Designing a small helical binder for a UL30 ribosomal protein

How does a small protein hold on to a surface where positively charged arginines and lysines lie beside greasy isoleucines? Charged groups need water or a polar partner, while hydrocarbon prefers to be covered. That is the problem posed by this site on a UL30 family ribosomal protein from Candidatus Parvarchaeota. Nothing here is measured: every structure and outcome is a computed prediction.

The target sequence, possibly one domain of the protein, is MEKICAVRIRSIIRANASVRRAVVALNLKKQNNCVILDKNPAIIGLLRQSEGVVTYGELNKETAAKLIGRALKQRGKKVEDLNAFIDSFFEGNAKLQDIGLKNLFRMHPPRGGFGRKGKSVPFKAGGSIGYRKEKINELLNRMM

The starting binder, 94 residues long, is SLEELLKRGELNEEEAKNVSAEVIEAAKGDYDELEMLNRLSLLYKYRERVANSKKYSEEERKRSREIMEYIEEAQQVDDETEPMRKIVELLKQQ

Computed backbone of the complex, before any changes:
Amino acid sequence: MEKICAVRIRSIIRANASVRRAVVALNLKKQNNCVILDKNPAIIGLLRQSEGVVTYGELNKETAAKLIGRALKQRGKKVEDLNAFIDSFFEGNAKLQDIGLKNLFRMHPPRGGFGRKGKSVPFKAGGSIGYRKEKINELLNRMM
Amino acid sequence: SLEELLKRGELNEEEAKNVSAEVIEAAKGDYDELEMLNRLSLLYKYRERVANSKKYSEEERKRSREIMEYIEEAQQVDDETEPMRKIVELLKQQ
């Protein structure tokens, strides 16, 4: 099962109401908050609506393990076999709630910044926002 | 109505006073996050207009910039209690 990770990187205070609604529906109400999403048409629709303030891409298991492991430490939670959980999570057989986590990861600003053209330019054009495929994983590692 | 104001996307002076009063009242308890965000967005745009207009005193322009800064802070911090308190304080000033 394919997992998407999305991060809000720009303010939504200047955005129009439909963008604000999409961002809230994604649970990305604070800057540098991150969520893990199942890839489906409804979620892709919300991500496209919010692509002016959000960046997203396909989450790999290695990065997911780091992200989830970090969240477990922050909440004082333990899991017997994190790699087994990650496998089941990607198969759709386990949920974050099963190990005491919410689908909300608070991240630091990325070491090295976002992109040379800043946060208002799409990733594909050398900036930061919107779809970045598997490059979301390198961004997430810099935000931990 | 808030929906009607959001469709227009801007506030006149009396509407800004009414939306400010709604923010002040809502901040006393638990508030709906989307409704508060929508009100703060409308106020932010109004305060930006005030801050950039020579029609207003430097004191009014400064207050508007401060409101904008705390709205921005509320969007970034995990616990927005303090920036929201500052926003309410500034909205209550004449």

Each design adds mutations to the template, the best binder so far, and is compared with it. Residues belong to the binder unless marked as the target's.

1. E48F and E80F replace glutamates in helices 3 and 5 that form salt bridges with target R14 and K30, respectively. True or false: these mutations change binding very little? False; predicted binding deteriorates sharply, and no reliable pose emerges. Phenylalanine cannot pair with a positive charge, which probably matters at one or both positions.

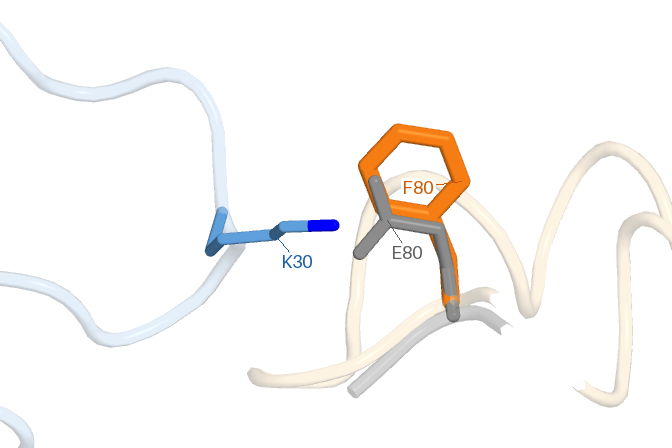
E80F is shown with target K30, with the old side chain gray, the new one orange and target residues blue, as in all close-ups. Each close-up shows one of several predicted models, with close polar atoms joined by dashes; only those that persist from model to model count as bonds in the text.

2. A74, in helix 4, hydrogen-bonds through its backbone to target K30, and D78, in the following loop, forms a salt bridge with target R106. In what direction, if any, would A74L with D78E move binding? In neither; the prediction stays about level, so the template stands. Both contacts survive, plausibly because the backbone bond needs no particular side chain and glutamate keeps the charge.

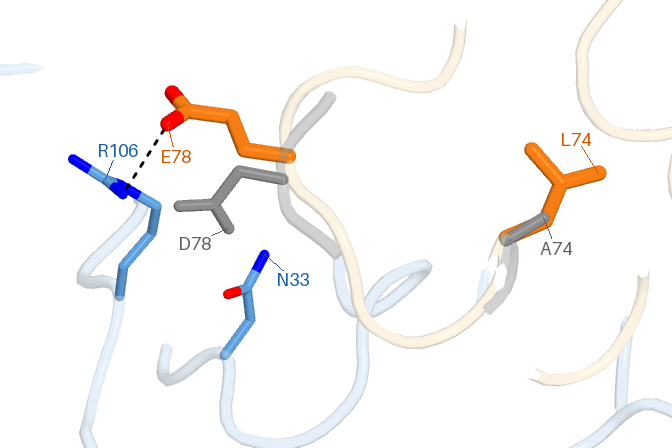
D78E and A74L are shown with target N33 and R106.

3. L34, in helix 3, lies against target R20 and R21, while E80 pairs with target K30. Would L34M with E80T leave the target more firmly bound? No, much less firmly in the prediction. Methionine also reaches target V24, but threonine hardly meets K30, and E33 stops resting on target K29. The lost charge pair may outweigh the added hydrophobic contact.

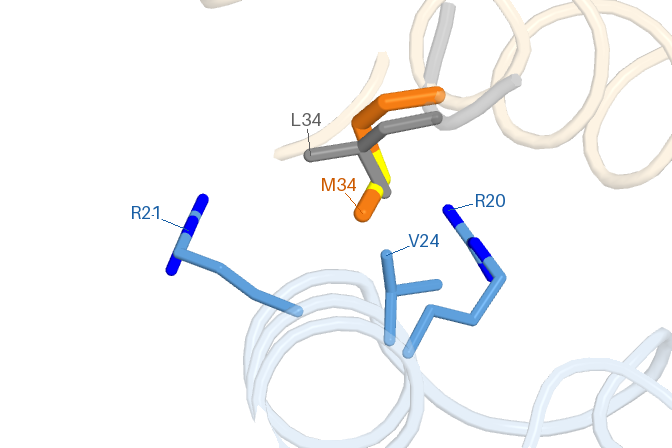
L34M is shown with target R20, R21 and V24.

4. E33D shortens a helix 3 glutamate that lies against target K29 and pairs with its charge. L40F enlarges a leucine that only grazes target I13. Are they likely to make the binder stickier? No, it is predicted to be far less sticky, with no dependable pose. Aspartate may fall short of the lysine, or the ring may crowd the interface.

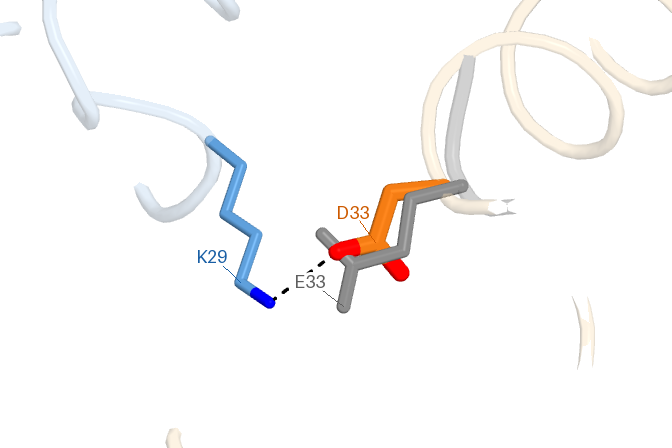
E33D is shown with target K29.

5. N38, in helix 3, hydrogen-bonds to target R20, and the backbone of A74 bonds to target K30. Would N38D with A74F hurt the binder's grip? No, the predicted grip improves, and this becomes the template. D38 forms a salt bridge with R20, and F74 keeps the backbone bond. Nearby, E72 and Q75 gain hydrogen bonds to target S11 and R8, respectively, although S41 and K45 lose some packing. The charge pair or a better-seated helix 4 could be responsible.

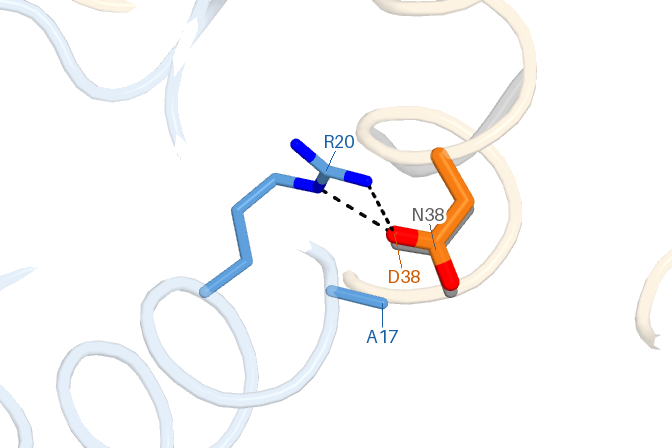
N38D is shown with target A17 and R20.

6. D38 now pairs with target R20, as D78 does with target R106. Suppose we swap in D38L and D78W: is that an upgrade? No, it is a large predicted downgrade, and the binder's placement becomes uncertain. Hydrophobic side chains presumably deprive these arginines of their polar partners.

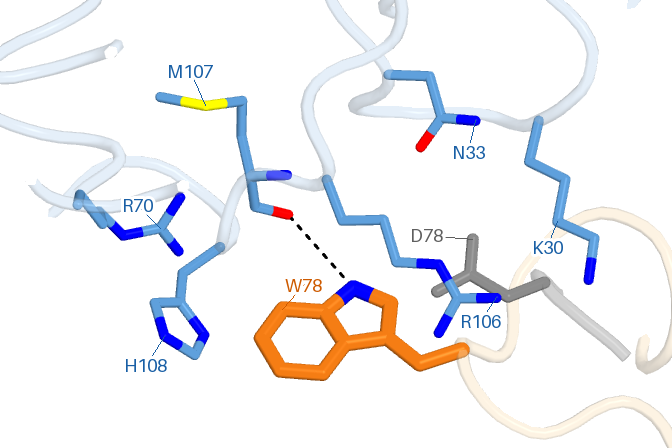
D78W is shown with target K30, N33, R70, R106, M107 and H108.

7. L6, in helix 1, brushes target A17 and R20, while Y44, in helix 3, rests on target I13 and R14. True or false: L6Q with Y44V changes binding very little? False; computed binding deteriorates. Both replacements keep the same neighbors, but L37 loses contact with target I12. Valine may cover this patch less fully than a ring, though glutamine could also contribute.

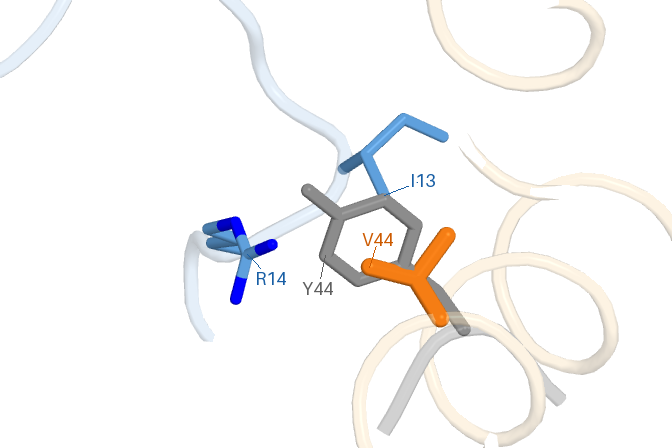
Y44V is shown with target I13 and R14.

8. Q76, in helix 4, leans on target Q31, and E80 pairs with target K30. Which way, if any, would Q76R with E80P move binding? Downward, the prediction says. R76 still meets Q31, and D38 gains a salt bridge with target R21, but proline makes no lasting contact. Losing the acid while adding positive charge probably suits this basic surface poorly.

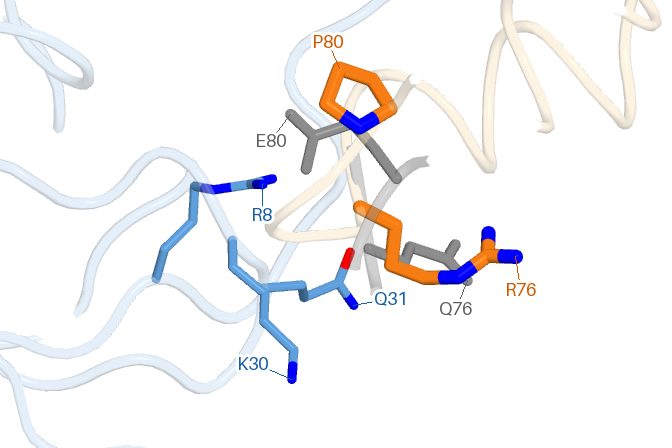
Q76R and E80P are shown with target R8, K30 and Q31.

9. In this template E33 forms salt bridges with target K29 and K30, beside L34 on target R20 and R21. Would E33L with L34F hold the target more firmly? No, the modelled hold is far weaker. Both reach target V24, but the salt bridges vanish, F34 leaves R20, and Q75 loses contact with target I13 and its backbone bond to target Q31. Extra hydrophobic contact seems a poor exchange for these interactions.

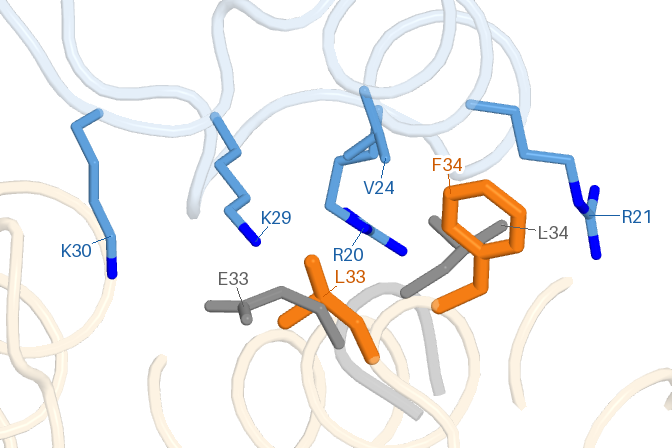
L34F and E33L are shown with target R20, R21, V24, K29 and K30.

10. L6 skims target A17 and R20, and L37, in helix 3, sits against target I12. Are L6I and L37I likely to make the binder stickier? No, it is expected to be much less sticky. I37 still meets I12 and I6 remains peripheral, but L34 slips off R20 and Q75 loses its hydrogen bond to the I12 backbone. Branching closer to the binder's backbone may disturb the fit, though the contacts hardly explain so large a drop.

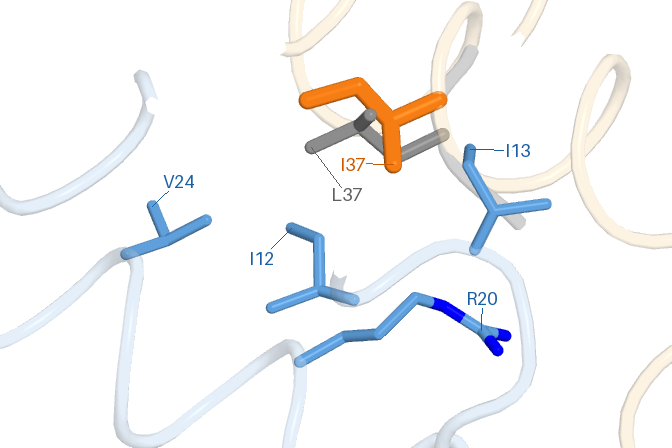
L37I is shown with target I12, I13, R20 and V24.

11. L6M alters that same peripheral leucine. S41D replaces a helix 3 serine that hydrogen-bonds to target R20 and the backbone of target I13. Would they hurt the grip? Yes, predicted binding weakens greatly, leaving no trustworthy pose. Aspartate might attract arginine, but it is larger than serine and cannot donate a hydrogen bond, which may matter here.

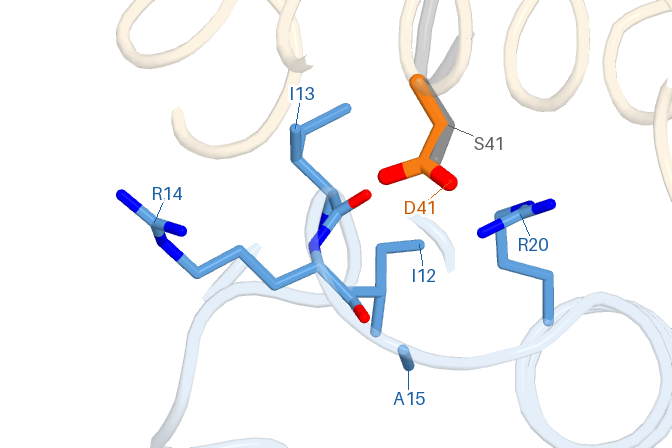
S41D, overlaid on the earlier design's pose, is shown with target I12, I13, R14, A15 and R20.

12. E48 pairs with target R14, and E72, in helix 4, hydrogen-bonds to target S11. Would swapping in E48T and E72Q be an upgrade? No, it is a steep computed downgrade, without a settled pose. Threonine cannot make the salt bridge, and shedding negative charge at both positions probably lessens attraction to the target.

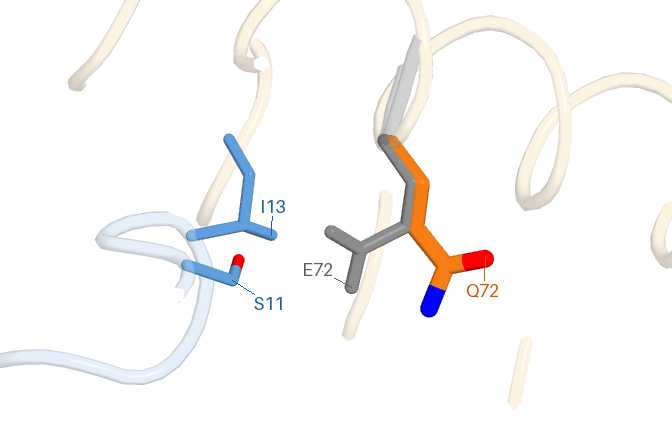
E72Q, overlaid on the earlier design's pose, is shown with target S11 and I13.

13. L37 covers target I12, and Y44 covers target I13 and R14. True or false: L37N with Y44N changes binding very little? False; predicted binding falls steeply, and the pose is unresolved. Small, polar asparagines are likely poor covers for these isoleucines.

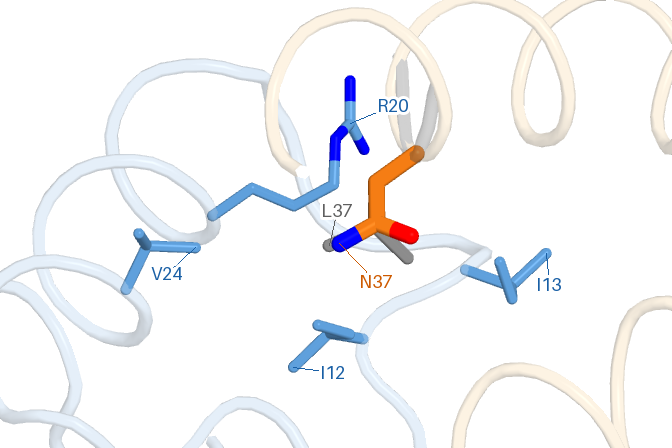
L37N, overlaid on the earlier design's pose, is shown with target I12, I13, R20 and V24.

14. S41 bonds to target R20 and the I13 backbone, and E72 to target S11. Where would S41I with E72Q move binding? Far downward in the prediction, with no convincing pose. Isoleucine adds bulk and removes the hydroxyl, a plausible cause, but E72Q also appears in design 12 and may share the blame.

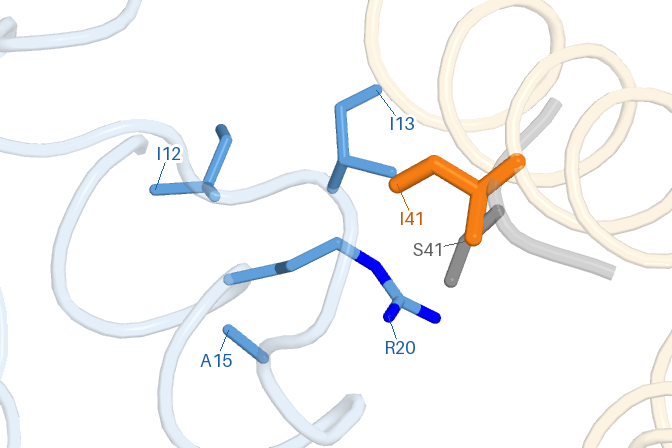
S41I is shown with target I12, I13, A15 and R20.

15. L37Q makes the side chain against target I12 polar, and E48D shortens the acid paired with target R14. Would the target be bound more firmly? No, far less firmly by prediction, and the binder finds no clear placement. Glutamine may suit the hydrophobic contact poorly, or aspartate may lack the necessary reach.

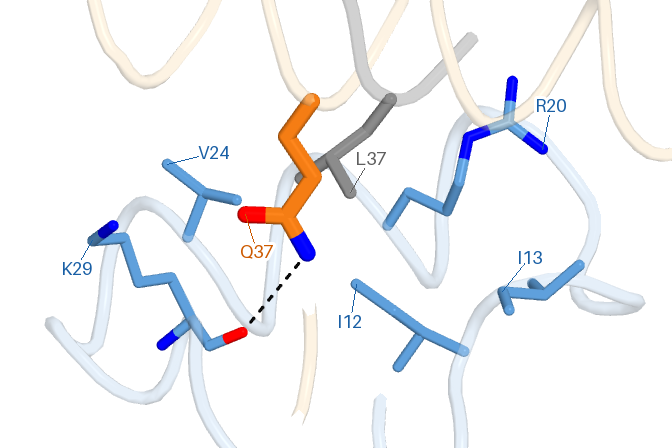
L37Q is shown with target I12, I13, R20, V24 and K29.

16. L6 only grazes the target, whereas Q75, in helix 4, hydrogen-bonds to target R8 and the backbones of target I12 and Q31 while lying against target S11 and I13. Are L6Y and Q75E likely to make the binder stickier? No, much less sticky in the model. Yet Y6 bonds to the backbone of target A15, N16 and A17, and E75 adds a salt bridge with R8. L37 does lose I12, and E72 its bond to S11, but the contacts do not readily explain the decline. Burying a charge at position 75 may be costly.

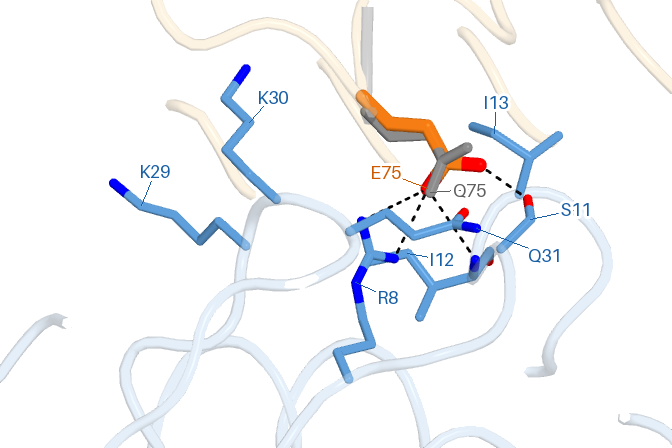
Q75E is shown with target R8, S11, I12, I13, K29, K30 and Q31.

17. Y44 rests on target I13 and R14, and D78 pairs with target R106. Would Y44P with D78M hurt the grip? Yes, severely according to the prediction, which yields no reliable pose. Proline removes the ring and may kink helix 3, while methionine cannot form the salt bridge.

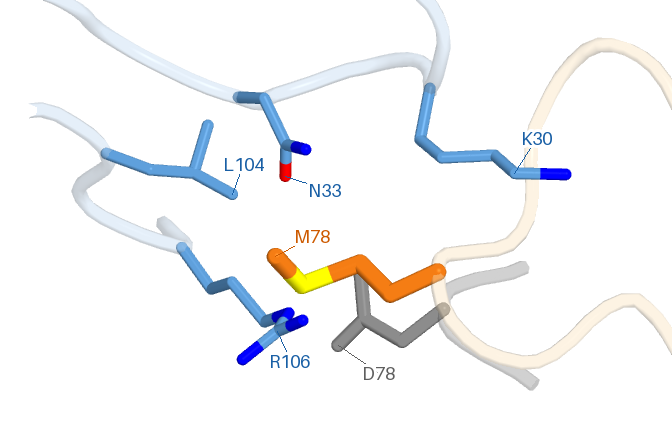
D78M, overlaid on the earlier design's pose, is shown with target K30, N33, L104 and R106.

18. D38 pairs with target R20, and Q75 sits among target R8, S11, I12, I13 and Q31. Suppose we introduce D38F and Q75E: is that an upgrade? No, it is a major predicted downgrade, with the pose left in doubt. Phenylalanine offers R20 no hydrogen-bonding partner, and Q75E may carry its own cost, as design 16 hints.

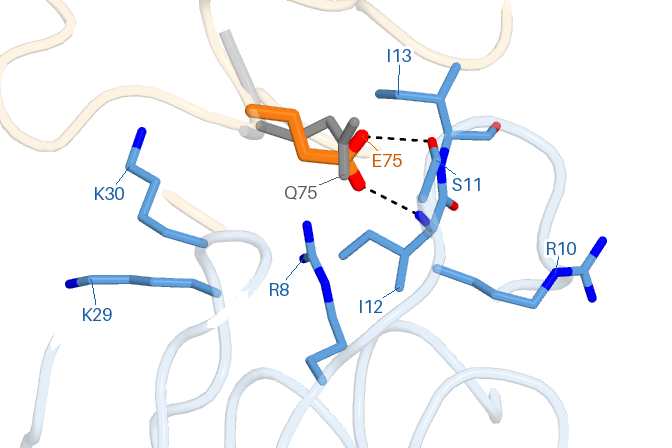
Q75E is shown with target R8, R10, S11, I12, I13, K29 and K30.

19. D38N restores asparagine where aspartate pairs with target R20, and Y44F removes the hydroxyl from the ring on target I13 and R14. True or false: binding changes very little? False; predicted binding improves, and this becomes the template. N38 hydrogen-bonds to R20, F44 keeps the ring's contacts, and L6 settles onto target A17. A less polar ring may suit I13, though the two mutations are not separated. A salt bridge at position 38 appears dispensable.

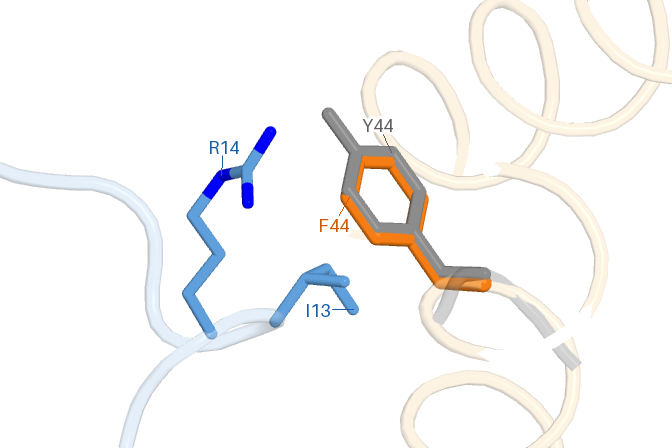
Y44F is shown with target I13 and R14.

Design 19 is the best overall, with a confidently modelled interface and far better predicted binding than the start. Because position 38 returns to asparagine, it differs from the start only by Y44F and A74F.

Its sequence is SLEELLKRGELNEEEAKNVSAEVIEAAKGDYDELEMLNRLSLLFKYRERVANSKKYSEEERKRSREIMEYIEEFQQVDDETEPMRKIVELLKQQ

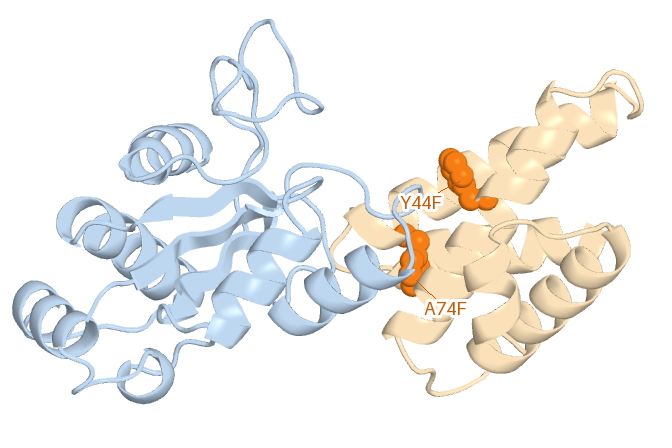
The whole final complex is shown with the target pale blue, the binder pale orange and the side chains that differ from the start as orange spheres.

What does this target want? Since mutations come in pairs, each preference is an inference. The predictions favor acids facing the target's positive charges: E33 at K29, E48 at R14, E80 at K30, and aspartate or perhaps glutamate at position 78 for R106. They favor hydrophobic cover along helix 3, with L34 on target R20 and R21, L37 on target I12, and an aromatic ring, best seen with F44, on target I13 and R14.

They also favor well-fitted polar groups: asparagine or aspartate at position 38 for target R20, a small S41 beside the target backbone, E72 at target S11, and neutral Q75 by target R8. F74 accompanies both improvements, although its modelled contact is through its backbone.

The predictions discourage removing the acids, shortening E33 or E48, making position 38 hydrophobic, enlarging S41, putting polar residues at 37, dropping the ring at 44 and charging position 75. Even conservative swaps such as L37I appear in poor designs, and added contacts alone do not promise better predicted binding.